# Side-chain replacements in a minibinder against ribonuclease P protein

An exposed phenylalanine sits on a strand of this binding site, with other nonpolar side chains nearby and lysines and arginines around them. The target is the ribonuclease P protein component from a bacterium of the Terrabacteria group, and the binder is a helical protein of 86 residues. All structures and outcomes here are computed, so experiments might tell a different story.

Target sequence: MKKKFRVRRADEFQQIMRNKRFVATGSFVVYTKKKQEEHARVGISVPKKLGNAVVRNKTKRQVREMLRVIHVIEGNFDLIIIVRKKYFTQSYIQNQKDLEKLIKKVKIDSDV

Starting binder sequence: QELTEDEIQDRVVLGMNALARIVEGLGELPSEDVLARRFAAIMKEMEAQVESEADRERMRRRAEEAKDDLPEVMKQAVREARARRQ

Predicted starting complex, target first:
Amino acid sequence: MKKKFRVRRADEFQQIMRNKRFVATGSFVVYTKKKQEEHARVGISVPKKLGNAVVRNKTKRQVREMLRVIHVIEGNFDLIIIVRKKYFTQSYIQNQKDLEKLIKKVKIDSDV
Amino acid sequence: QELTEDEIQDRVVLGMNALARIVEGLGELPSEDVLARRFAAIMKEMEAQVESEADRERMRRRAEEAKDDLPEVMKQAVREARARRQ
């Protein structure tokens, strides 16, 4: 019954989290990697199937503005943010909440 | 006990990460059909460990939605694996 999700011990849960390549919330997926250079970099990818160039560029601009408000540029790692289809069915404010939750998860993982 | 939406999402993300490791090991990006089939197999194995049929159905819906993400996410995984070889 409580088989493998009987991650009954905090260290097992932390092992699972430590092995992640990606973190996701409702409207975003984020790839994190160790900073390779002197400064953190953030990339934004909007898959081509989600919209034409006008839509994708508008979306990137919106995400950059959300990142500016969240003060993400102080991170110690490179981020690649991939926009999900759900982004286009949610309000700007809900997307911003999803992004804030995502960044918080990334910071928690980096502190471990 | 019913899993929360966050717990369902976390399980789907674990499946995506398992696929990313496979794709990184291959060193090349498989076709979208191959990605979808391998992801579905991973998720089917994971849902077998969930006892509630309602939660398994929720996992299936979320996994189906996540298939839309696979090409771009796995492309990034290959890109990062190739960069590490340099």

Each variant is made from the incumbent, the best design so far, and compared with it. Residues belong to the binder unless marked as the target's.

## p.Asn17Leu/p.Gln49Ser/p.Lys67Ile

Asn17, in helix 1, lies against target Lys20 and Phe22 and hydrogen-bonds to the backbone of target Arg21 and Phe22. Gln49 (helix 2) and Lys67 (helix 3) have no lasting target partners.

I'd call this trio a predicted loser for binding, and the start stays. The variant cannot be placed reliably on the target. Leucine's side chain cannot hydrogen-bond, a plausible cost, though the other replacements may contribute.

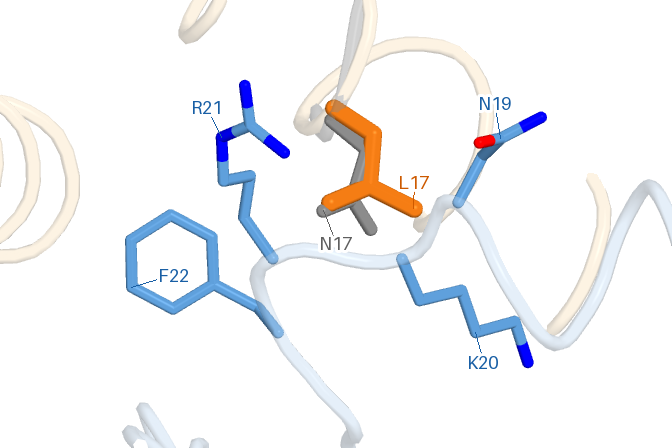
p.Asn17Leu overlaid on the earlier pose, with the old side chain gray, the new one orange, and target Asn19, Lys20, Arg21 and Phe22 blue. The close-ups each come from a single predicted structure, whose polar contacts are dashed; the description keeps to bonds found in a majority of the models.

## p.Val13Asp/p.Glu32Leu/p.Glu72Asp

Val13 (helix 1) rests on target Ala24, and Glu32 (helix 2) pairs with target Lys49. Glu72 (helix 3) hydrogen-bonds to target Ser45 and touches target Pro47 and Ile82.

With these replacements, the binder ends up binding far worse in the prediction, and they are dropped. No dependable pose emerges. One suspect is Asp13, since removing water from a carboxylate at a nonpolar contact is costly.

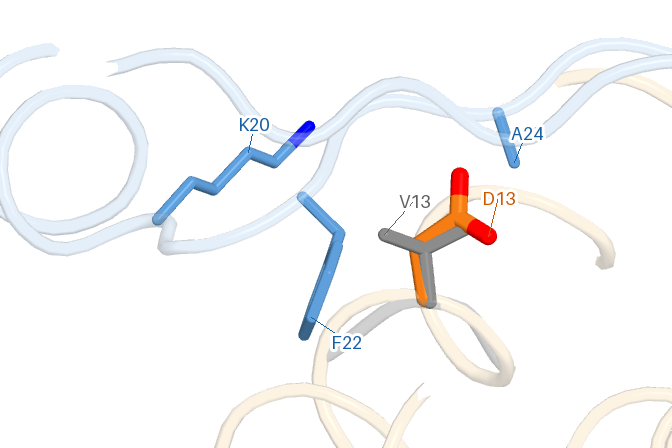
p.Val13Asp overlaid on the earlier pose, beside target Lys20, Phe22 and Ala24.

## p.Val13Asp/p.Leu14Asp/p.Asp69Gln

Val13 and Leu14 meet target Ala24 and Ile16 respectively, while Asp69, in helix 3, forms a salt bridge with target Arg84.

In silico, this combination should lower affinity, so the start remains. The new contacts are uncertain, but charging two hydrophobic positions while neutralizing a salt-bridge partner could loosen both helices' hold.

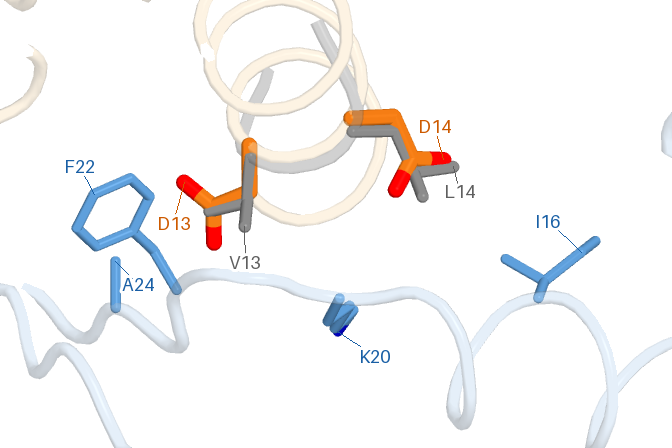
p.Val13Asp/p.Leu14Asp overlaid on the earlier pose, near target Ile16, Phe22 and Ala24.

## p.Asp6Glu/p.Asn17Phe/p.Asp68Tyr

Asp6 (helix 1) pairs with target Lys101, Asn17 holds the target backbone, and Asp68 (helix 3) shares a backbone hydrogen bond with target Lys49.

Applied to the incumbent, this set strongly disfavors predicted binding and is discarded. Its placement is unresolved. Phenylalanine, like leucine, lacks the amide used at position 17, which may be part of the cause.

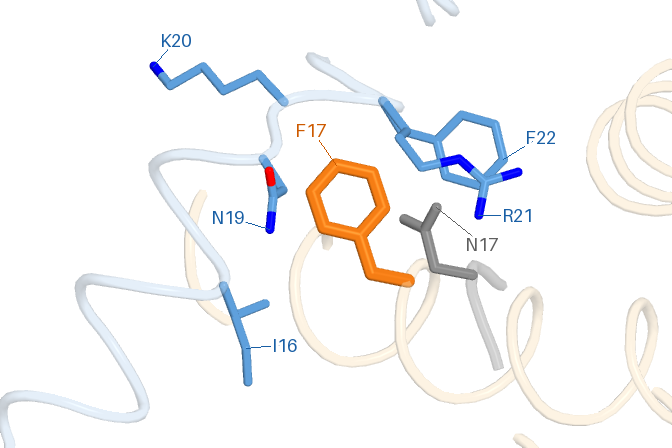
p.Asn17Phe with target Ile16, Lys20, Arg21 and Phe22.

## p.Glu7Tyr/p.Arg11Tyr/p.Ala77Ile

Glu7 and Arg11, in helix 1, make no persistent target contact. Ala77, in helix 3, grazes target Phe22 and Tyr31.

I'd call these replacements a loser for modelled binding, leaving the start in place. No trustworthy pose explains why, although a β-branched isoleucine might crowd the two aromatic rings.

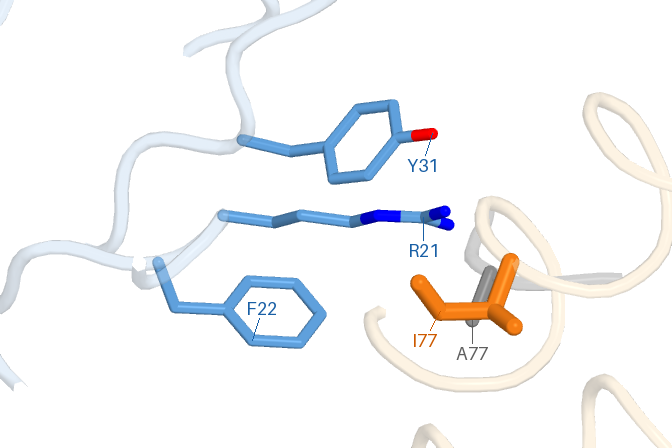
p.Ala77Ile with target Arg21, Phe22 and Tyr31.

## p.Asp10Glu/p.Arg11Tyr/p.Gln76Leu

Asp10, in helix 1, forms a salt bridge with target Lys105, while Arg11 has no regular partner. Gln76, in helix 3, lies on target Tyr31 and Ile80.

As for this set, the binder ends up with far better predicted binding, and all three replacements enter the new incumbent. Glu10 keeps the bridge, Tyr11 remains unengaged, and Leu76 additionally reaches target Ile82. Ala77 now settles on target Phe22, and binder Arg84 hydrogen-bonds to target Tyr31. Leucine probably suits this hydrophobic strand surface better than a polar amide does, but its effect is not isolated.

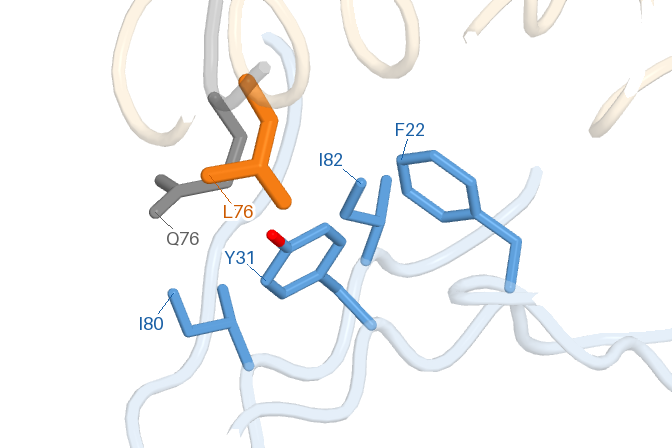
p.Gln76Leu with target Phe22, Tyr31, Ile80 and Ile82.

## p.Glu10Asp/p.Glu72Asp

Two acids each lose a methylene. Glu10 pairs with target Lys105, and Glu72 contacts target Ser45, Pro47 and Ile82.

In silico, the pair should leave affinity about the same, and the incumbent stays. Asp10 retains its bridge. Asp72 gives up target Ser45 and Ile82 but pairs with target Lys49, perhaps in compensation. Side-chain length seems negotiable at these positions when the charge is kept.

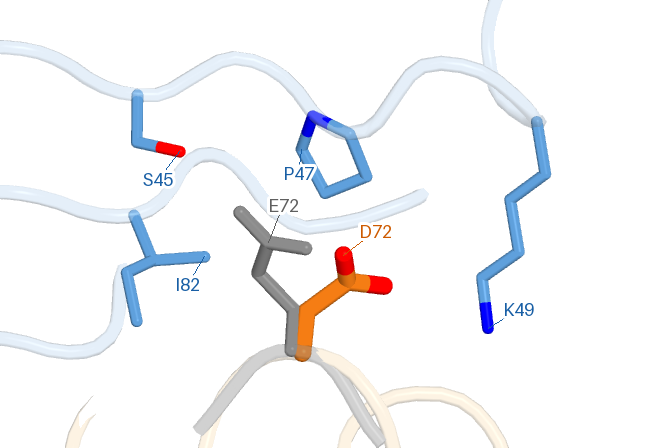
p.Glu72Asp with target Ser45, Pro47, Lys49 and Ile82.

## p.Asn17Ser/p.Arg21Lys

In the incumbent, Asn17 makes its hydrogen bonds to the target backbone and nestles against target Ile16, Lys20 and Phe22. Binder Arg21, also in helix 1, leans on target Ile16.

Applied to the incumbent, this pair disfavors computed binding and is not kept. Both new side chains only brush the target, and Leu76 loses target Ile82. Serine is polar, but probably too short to make asparagine's hydrogen bonds.

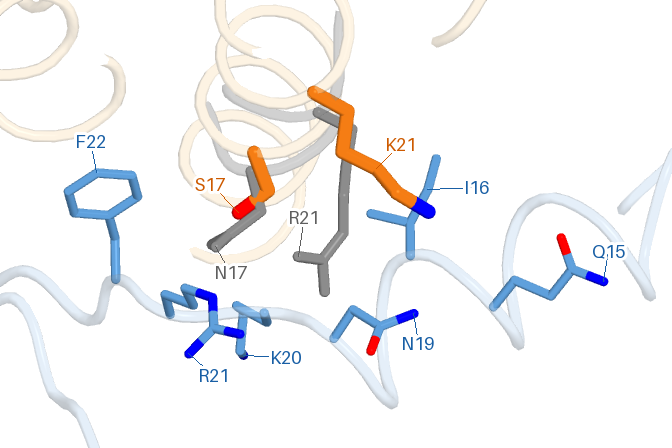
p.Asn17Ser/p.Arg21Lys with target Ile16, Asn19, Lys20, Arg21 and Phe22.

## p.Glu65Asp/p.Glu80Phe

In helix 3, Glu65 skims target Arg84, while Glu80 lies along target Tyr31 and forms a salt bridge with target Lys33.

I'd call this pair a heavy loser for predicted binding, so the incumbent holds. Asp65 has no stable contact. Phe80 touches target Tyr31, Lys33 and Ile80, but the bridge is gone and Leu76 loses target Tyr31. The ring may both forfeit a useful charge and disturb its neighbour.

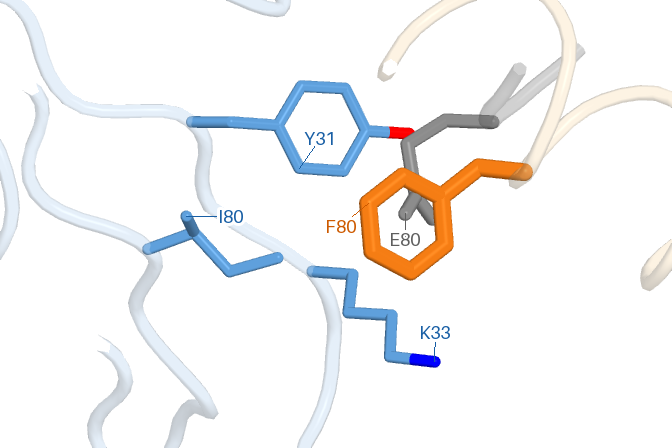
p.Glu80Phe with target Tyr31, Lys33 and Ile80.

## p.Leu76Lys/p.Glu80Met

Leu76 covers target Tyr31, Ile80 and Ile82, one helical turn from Glu80's bridge to target Lys33.

With lysine and methionine there, predicted binding ends up far worse, and neither is retained. The pose is uncertain. The likely trouble is a positive charge on a hydrophobic patch, together with the loss of an acid facing a basic target.

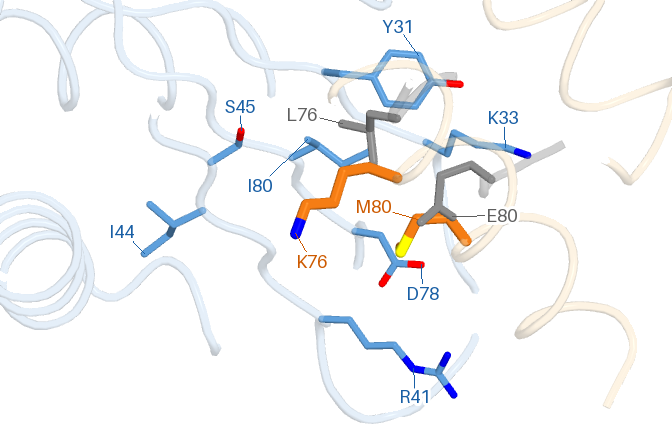
p.Leu76Lys/p.Glu80Met with target Tyr31, Lys33, Ser45 and Ile80.

## p.Gln49Leu/p.Ala77Pro

Gln49 only just reaches target Phe13, and Ala77 sits on target Phe22.

In silico, these replacements should lower affinity sharply, and the incumbent stands. Leu49 meets target Arg9 and Phe13, and Pro77 meets target Phe22 and Tyr31, but Glu72, Glu80 and binder Arg84 each lose a contact. Proline lacks a backbone amide hydrogen and may distort helix 3, outweighing the added packing.

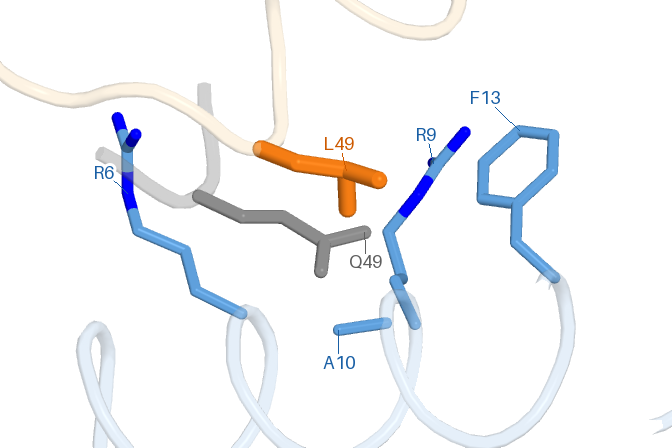
p.Gln49Leu with target Arg6, Arg9, Ala10 and Phe13.

## p.Gln9Asn/p.Glu10Tyr

Gln9, in helix 1, lightly touches target Ala24, Thr25 and Arg84. Glu10 pairs with target Lys105.

Made in the incumbent, these changes are expected to disfavor binding greatly and are set aside. Asn9 hydrogen-bonds to the backbone of target Ala24, while Tyr10 rests on target Phe13. The lost salt bridge may be worth more than both new contacts.

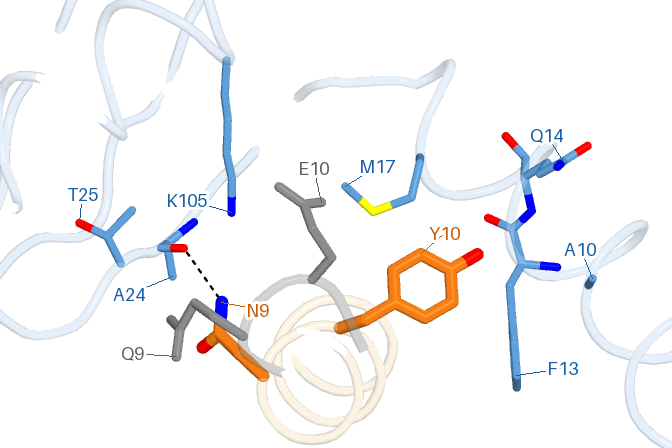
p.Gln9Asn/p.Glu10Tyr with target Phe13, Ala24, Thr25 and Lys105.

## p.Glu10Asp/p.Asn17Ser

This variant shortens Glu10, the partner of target Lys105, and Asn17, which bonds to the backbone of target Arg21 and Phe22.

I'd call it a major loser for computed binding, and the incumbent is unchanged. Asp10 bridges to target Lys20 and Lys105, but Ser17 misses the hydrogen bonds, and Ala20 and Ala77 lose target Phe22. Since Asp10 appears in a neutral variant and Ser17 in another losing one, serine is the likelier cause.

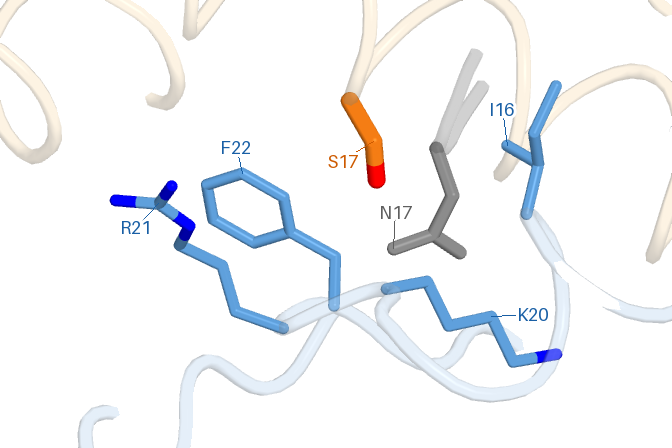
p.Asn17Ser with target Ile16, Lys20, Arg21 and Phe22.

## p.Asp6Tyr/p.Glu10Trp

Aromatic rings replace Asp6 and Glu10, which pair with target Lys101 and Lys105 respectively.

As for this pair, the binder ends up with much weaker predicted binding, so the incumbent remains. No convincing pose is found. Neither ring can form a salt bridge, which plausibly frees this end of helix 1 from the lysines.

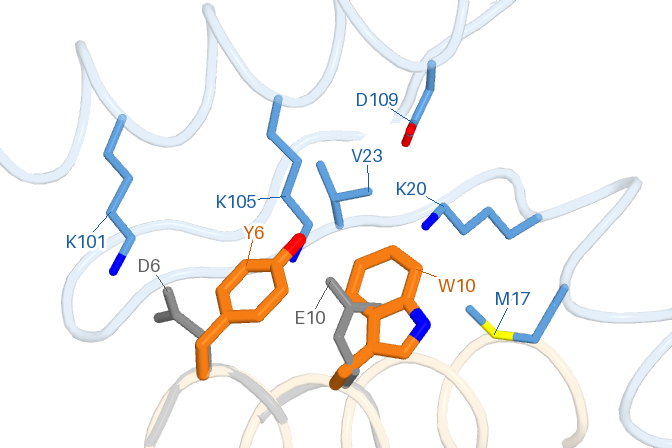
p.Asp6Tyr/p.Glu10Trp overlaid on the earlier pose, near target Met17, Lys20, Lys101 and Lys105.

## p.Asn17Asp/p.Glu72Asn/p.Glu80His

Asn17 hydrogen-bonds to the target backbone and Glu72 to target Ser45, while Glu80 pairs with target Lys33.

In silico, this trio should greatly lower affinity, and it is not carried forward. Its contacts cannot be assigned. Aspartate has asparagine's shape but lacks its side-chain hydrogen-bond donor, and removing two acids from helix 3 may add to the cost.

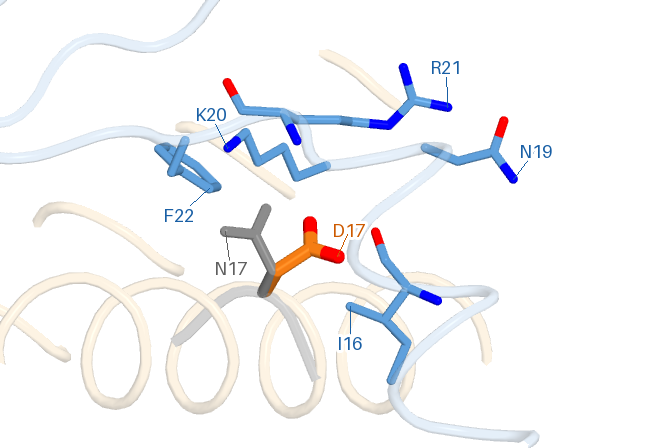
p.Asn17Asp overlaid on the earlier pose, beside target Ile16, Lys20, Arg21 and Phe22.

## p.Val13Phe/p.Glu45Trp/p.Glu80Ile

In the incumbent, Val13 touches target Val23. Glu45 (helix 2) and Glu80 form salt bridges with target Arg9 and Lys33 respectively.

Applied together, these replacements strongly disfavor modelled binding, and the incumbent stays. The binding geometry is unsettled. Neither bridge is possible any longer, and phenylalanine may be too bulky for position 13, but these effects cannot be separated.

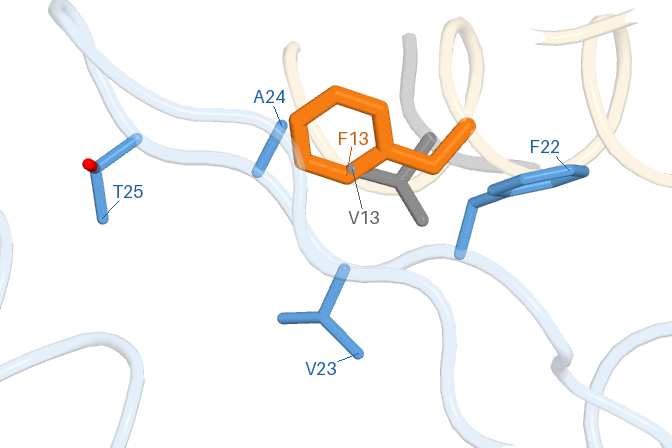
p.Val13Phe with target Phe22, Val23, Ala24 and Thr25.

## p.Met46Leu/p.Ala66His

Met46, in helix 2, lies against target Phe13. Ala66, in helix 3, makes glancing contact with target Arg84.

I'd call this pair a predicted winner for binding, and it becomes the incumbent. Leu46 keeps target Phe13, and His66 rests against target Arg84. Glu65 gains a backbone hydrogen bond with that arginine and Met16 reaches target Val29, although Glu72 loses target Ile82. Histidine offers more contact surface than alanine, and leucine has less flexibility to surrender than methionine, so either could help.

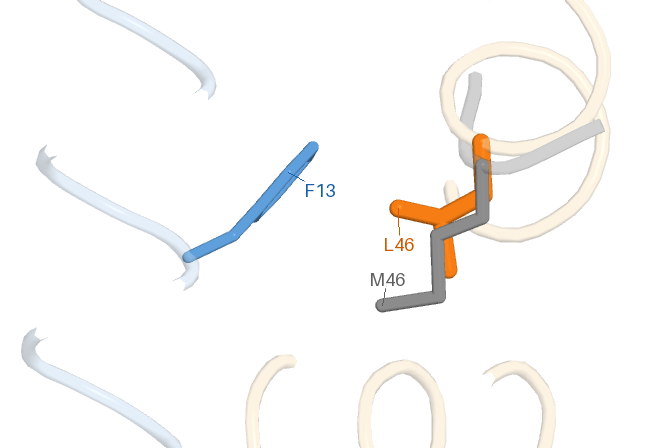
p.Met46Leu with target Phe13.

## The resulting design

The best design overall carries p.Asp10Glu/p.Arg11Tyr/p.Met46Leu/p.Ala66His/p.Gln76Leu. It is predicted to bind far better than the start, with a confidently modelled interface.

Final binder sequence: QELTEDEIQEYVVLGMNALARIVEGLGELPSEDVLARRFAAIMKELEAQVESEADRERMRRRAEEHKDDLPEVMKLAVREARARRQ

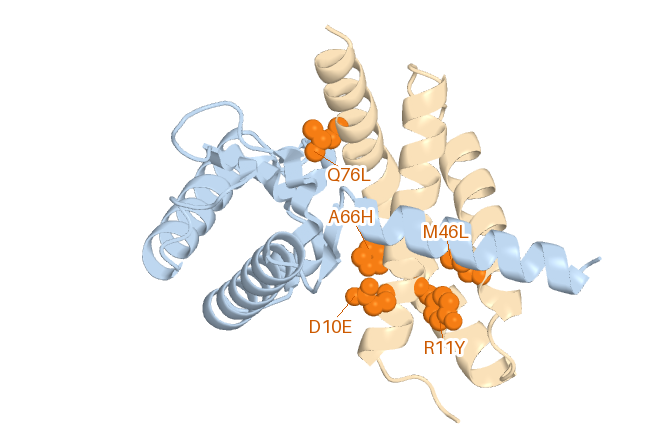
The final complex, with the target pale blue, the binder pale orange, and side chains that differ from the start as orange spheres.

## What this target wants from a binder

Every variant combines replacements, so preferences at single positions are inferences. The predictions favor compact nonpolar side chains over the target's strands: Leu76 on target Tyr31, Ile80 and Ile82, Val13 near target Ala24, and alanine at 77 on target Phe22, which the unvaried Ala20 and Val73 also cover. They favor Asn17 for bonding to the target backbone, and the combination of Leu46 on target Phe13 with His66 on target Arg84.

Around this core, the predictions favor acids at 6, 10, 69 and 80, facing target Lys101, Lys105, Arg84 and Lys33 respectively. Aspartate appears tolerable in place of glutamate at 10 and 72. They argue against charges at 13, 14 or 76, proline within helix 3, replacing Asn17, and trading the acids at 6, 10 or 80 for hydrophobic bulk, even when it adds contacts.